The binder covered two neighbouring patches on RcsB, a NarL-family response regulator from Pseudomonas. One, in the target's N-terminal part, combined a valine-rich helix with loops bearing polar and charged side chains. The other, near the C-terminus, offered leucine and alanine side chains bordered by acidic residues and exposed backbone.

Target sequence: MKKIKIVLADDHAVVLMGVRGVLERHPQYQVACEARSSGELVSALQREEFDIAITDFSMPGDEVYGDGVRFIGYLVRNFPKVKFLVFTMLSNRLVLDRLFELGVAGVVRKDAGMAQLLSTLDALGKGRCLVRSGFRNGEAEAREGELRRRLESLSVKEYEVLRLFVSGLRVSDIARLLKRSDKTISAQKSSAKRRLGVKTDQELLACCLEGHFFD

The starting design was a 71-residue minibinder that laid two helices across this surface.

Starting sequence: SDQEEIARLREAIRVGKQEFQELSDRYRAFARSAEGGNEARRQSYLQRLRSILVEIRYLETQLAEAQARAQ

All structures and effects on binding described here came from computation, and none was measured. Each mutant was made from, and compared with, the best design up to that point, called the working design.

## Mutant 1: R28F and L46K

Binder Arg28, on helix 1, had only grazed target Phe165, Gly168, Asp201 and Leu205, while Leu46, on helix 2, had just reached target Leu209. The double mutant ranked higher and became the working design.

Phe28 settled against target Phe165, Gly168 and Leu205, and Lys46 lay against target Leu209. Binder Arg42 also gained a hydrogen bond to the backbone of target Ser167. An aromatic ring and the hydrocarbon stem of a lysine can each cover nonpolar surface, which may explain the gain, but neither mutation could be credited alone.

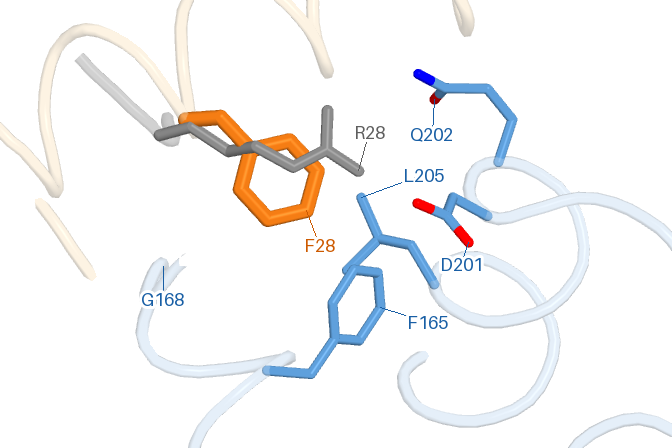
R28F is shown with target Phe165, Gly168 and Leu205, with the old side chain in gray, the new one in orange and target residues in blue. Each close-up shows one of several predicted models, with close polar atoms joined by dashes; the text goes by what most predictions agree on, which may be fewer bonds.

## Mutant 2: Q47F

Gln47, on binder helix 2, had made glancing contact with target Met89. Phenylalanine here was predicted to be harmful.

The ring reached target Ser58, Met89 and Leu90, but a hydrogen bond between binder Ser24 and target Gln202 disappeared. The added local packing may have come at the expense of the fit elsewhere.

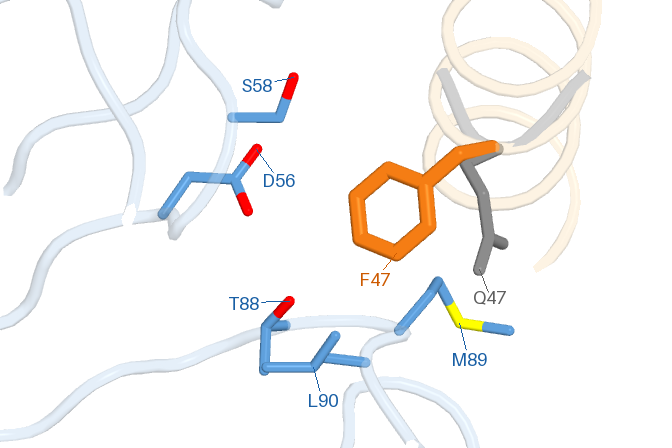
Q47F is shown with target Ser58, Met89 and Leu90.

## Mutant 3: Y58F

This mutation removed the hydroxyl from Tyr58 of binder helix 2, which had rested on target Val22 and Met114. Predicted binding was greatly reduced.

Phe58 kept target Met114 but exchanged Val22 for Val19 and Phe87. On the binder's other helix, Ala12 and Val15 lost target Met17, and Glu19 lost target His12. Without its polar tip, the ring may have settled differently and disturbed the seating of helix 1.

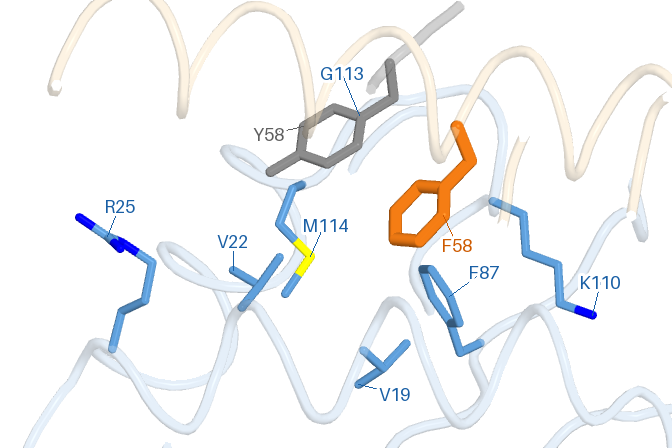
Y58F is shown among target Val19, Val22, Phe87 and Met114.

## Mutant 4: A31T and R50F

Binder Ala31, on helix 1, had brushed target Ser167 and Gly168. Arg50, on helix 2, had touched target Leu209 and His212, hydrogen-bonded to the Leu209 backbone and formed a salt bridge with Asp215. The pair came out far behind in the prediction.

The complex could not be modelled reliably. Phenylalanine can supply neither of arginine's polar interactions, making R50F a plausible cause, although a contribution from Thr31 could not be excluded.

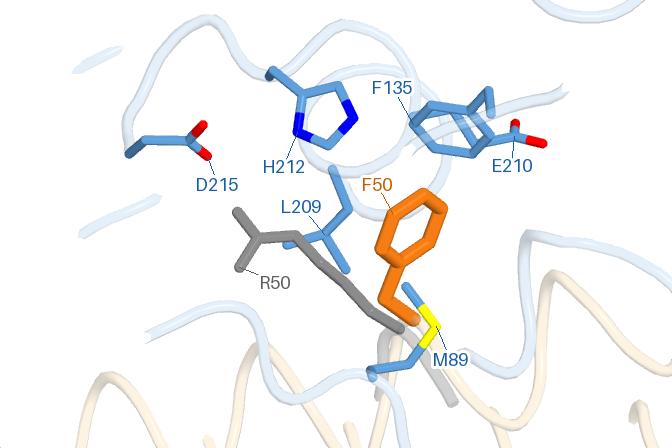
R50F is shown with target Leu209, His212 and Asp215.

## Mutant 5: R57K

Arg57 of binder helix 2 had formed a salt bridge with target Glu210 while lying against the like-charged target Arg143. The change to lysine was predicted to be severely damaging.

No dependable placement of the binder emerged, so there were no new contacts to interpret. Positive charge alone was apparently insufficient, and arginine's reach and broad, flat guanidinium group may have mattered.

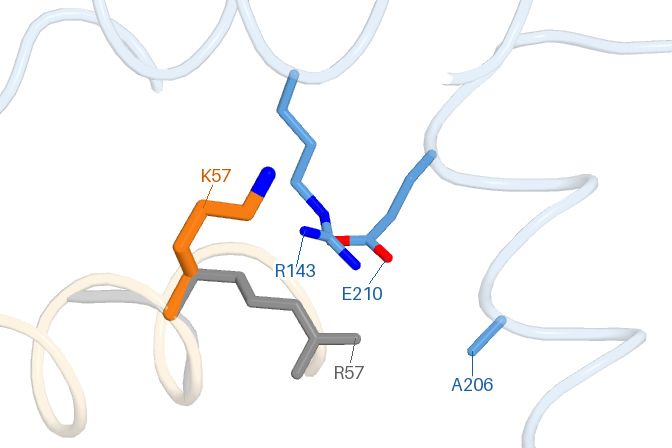
R57K is shown with target Arg143, Ala206 and Glu210, with the mutant superimposed on the earlier design's pose.

## Mutant 6: A31S and R42K

Binder Ala31 had sat at the fringe of target Ser167 and Gly168, and Arg42, on helix 2, had hydrogen-bonded to the backbone of that serine. This mutant ranked lower than the working design.

Lys42 preserved the hydrogen bond, and Ser31 met target Gly168. Farther away, however, binder Glu19 lost its salt bridge to target Arg36 and its hydrogen bond to Val14, and binder Ala12 left target Met17. These distant losses probably outweighed the local gains, though they could not be assigned to either mutation.

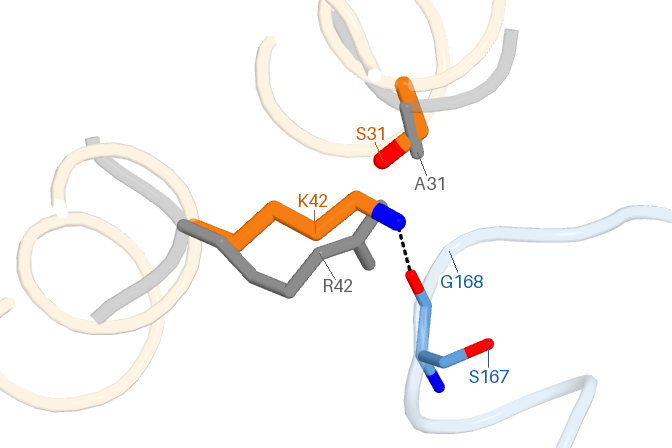
R42K and A31S are shown with target Ser167 and Gly168, with the old binder superimposed on the new pose.

## Mutant 7: I52M and T61D

On binder helix 2, Ile52 had leaned on target His12, and Thr61 had scarcely reached target Glu139. Together the mutations were predicted to be very harmful.

Neither new side chain held a consistent contact. The binder shifted, and its helix 1 lost packing against target Met17 and His12. Flexible methionine may have been a poor substitute for compact, branched isoleucine, but the added charge at position 61 could also have contributed.

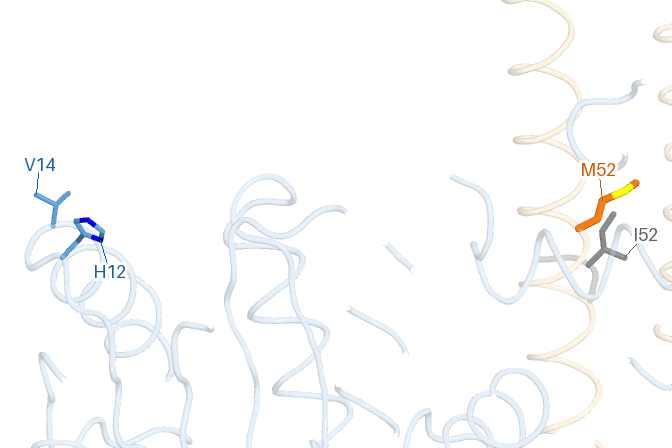
I52M is shown with target His12 and Val14.

## Mutant 8: A31I and E55N

Binder Ala31 had lightly touched target Ser167 and Gly168, while Glu55, on helix 2, had lain over target Val14 and Val15. Predicted binding was essentially unchanged, and the mutations were not kept.

Ile31 made fuller contact with the same two residues, and Asn55 still covered both valines. Hydrogen bonds appeared to target His212 and Arg25, while others to the backbone of Val166 and Ser167 vanished. Gains and losses may have cancelled.

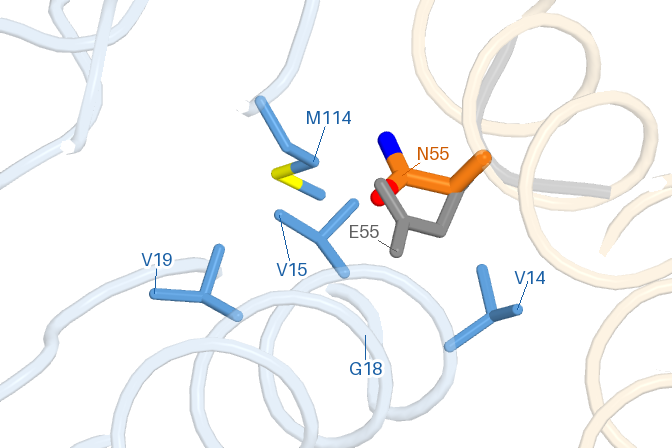
E55N is shown with target Val14, Val15, Gly18 and Met114.

## Mutant 9: I52D

Binder Ile52, the neighbour of target His12, was now changed on its own, to aspartate. The mutant came out behind in the prediction.

Asp52 found no lasting partner, the binder moved, and its helix 1 again lost packing against target Met17 and His12. Both replacements at this position were accompanied by a shift, suggesting that isoleucine's nonpolar, branched shape helped to seat the binder.

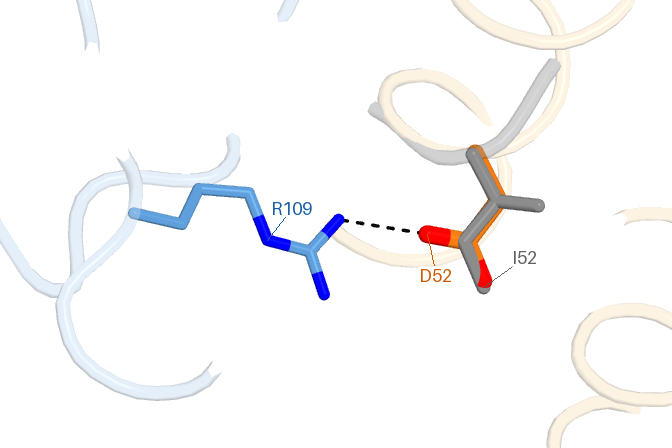
I52D is shown with target Arg109, with the old binder superimposed on the new pose.

## Mutant 10: L53K

Leu53 of binder helix 2 had nestled against target Ala206, Leu209 and Glu210. With lysine in its place, the design ranked far lower.

Lys53 retained target Ala206 and Glu210 but lost Leu209, and binder Phe20 lost target Leu205 and Leu209. Leu53 and Phe20 probably formed a shared hydrophobic cluster that accommodated a charge poorly, even with a glutamate nearby.

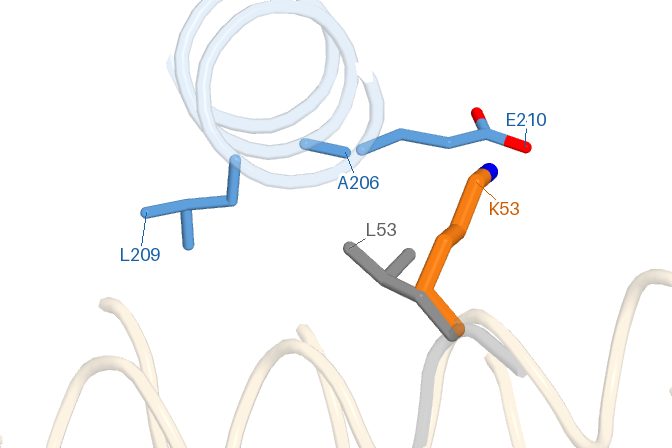
L53K is shown with target Ala206, Leu209 and Glu210.

## Mutant 11: E19Y

Glu19, on binder helix 1, had touched target His12 and Ala13, hydrogen-bonded to the backbone of Ala13 and Val14, and formed a salt bridge with Arg36. Tyrosine was predicted to be highly damaging.

Tyr19 made no persistent contact, and the binder slid to a new position, losing contacts with target Met17 and Gln202. A carboxylate suits the exposed backbone NH groups at the start of a helix and can pair with an arginine at the same time. A bulky, neutral ring presumably could not fill that role.

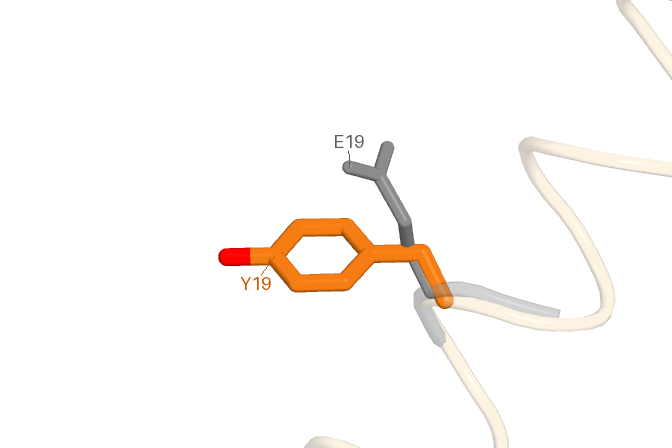
E19Y is shown with the old binder superimposed on the new pose and no target residue near enough to draw.

## Mutant 12: R48Q

In the working design, Arg48 of helix 2 had rested against target Pro60. Glutamine was predicted to be harmless but brought no advantage, so it was not adopted.

Gln48 touched the same proline, suggesting that this contact did not require a positive charge.

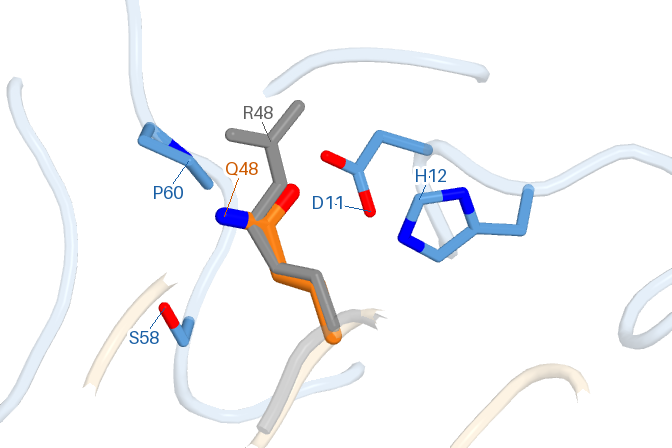
R48Q is shown with target Asp11, His12, Ser58 and Pro60.

## Mutant 13: F28V and R48K

Binder Phe28 had covered target Phe165, Gly168 and Leu205, and binder Arg48 had touched target Pro60. The mutant ranked about level with the working design, which was retained.

Val28 gave up the ring's contacts and met target Arg170 instead. Lys48 formed salt bridges with target Asp11 and Asp56 and a hydrogen bond to the backbone of Ser58. These may have offset the lost packing, or the ring may have contributed little to begin with.

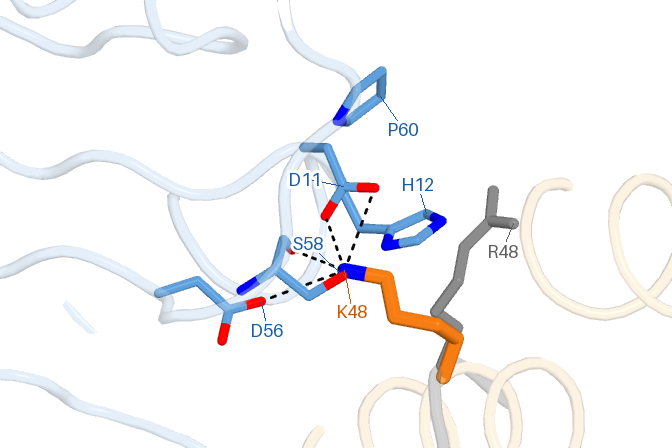
R48K is shown with target Asp11, Asp56, Ser58 and Pro60.

## Mutant 14: E55M

Binder Glu55 had placed a charged side chain against target Val14 and Val15. Methionine greatly improved predicted binding, and this mutant became the working design.

Met55 kept both valines and also reached target Gly18 and Met114. Glycine leaves a hollow on a helix surface, and a long, nonpolar side chain probably filled it well. The earlier mutant containing Asn55 had removed the charge without a net gain, which suggested that reach and hydrophobicity mattered, although that mutant had also carried A31I.

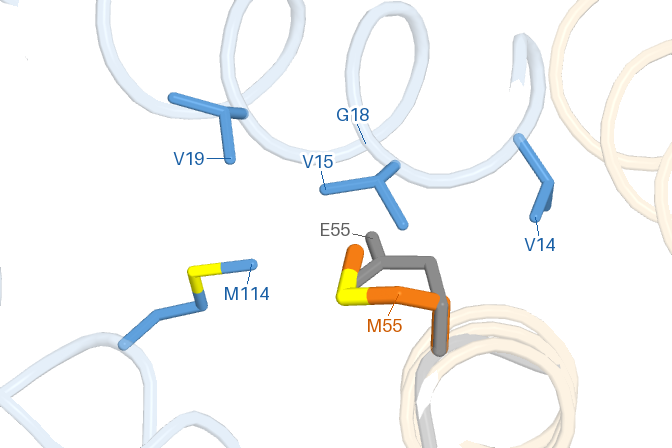
E55M is shown with target Val14, Val15, Gly18 and Met114.

## Mutant 15: E19S

Binder Glu19 had kept its contacts with target His12, the backbone of Ala13 and Val14, and Arg36. Shortening it to serine reduced predicted binding.

Ser19 did not engage the target consistently. Since both a small and a large neutral replacement had fallen behind, glutamate's combination of length and charge was probably what suited this site.

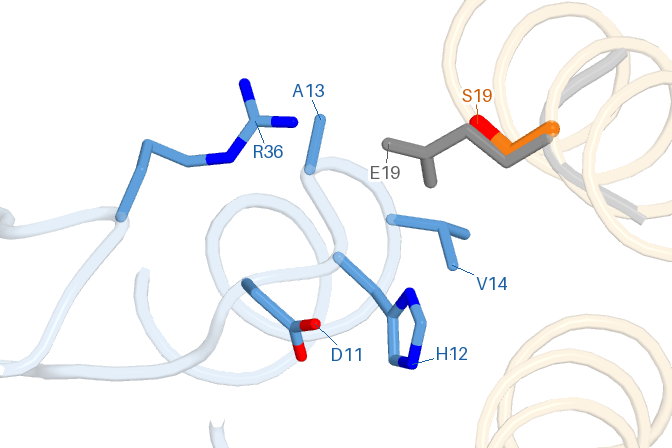
E19S is shown with target His12, Ala13, Val14 and Arg36.

## The final design and the target's preferences

The best design was mutant 14, which carried R28F, L46K and E55M. It ranked far higher than the starting design, and its interface was modelled with confidence.

Final sequence: SDQEEIARLREAIRVGKQEFQELSDRYFAFARSAEGGNEARRQSYKQRLRSILVMIRYLETQLAEAQARAQ

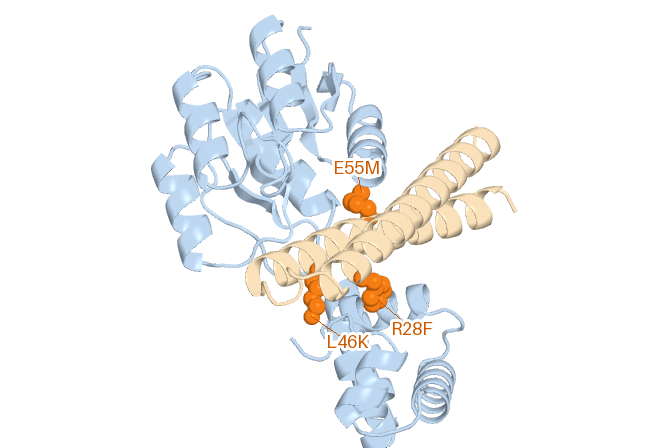
The final complex is shown with the target in pale blue, the binder in pale orange and the side chains from R28F, L46K and E55M as orange spheres.

On the target's N-terminal patch, the predictions favored a long, nonpolar side chain at binder position 55, where methionine spanned target Val14, Val15, Gly18 and Met114. They also favored keeping binder Glu19 for its bonds to the target backbone and Arg36, Ile52 against target His12, and Tyr58, hydroxyl included, against target Val22 and Met114.

On the C-terminal patch, they favored nonpolar Leu53 beside binder Phe20, and arginine at position 57 opposite target Glu210. Arginine at position 50, opposite target Asp215, was probably important too. Binder Phe28 and Lys46 were predicted to be helpful as a pair, while position 48 was more permissive.

The changes to avoid, by these predictions, were a charge at binder position 52 or 53, loss of the carboxylate at 19, an aromatic ring at 47, and the seemingly conservative Y58F and R57K. The favored designs covered more of the target's nonpolar surface while leaving the contacts of both binder helices in place.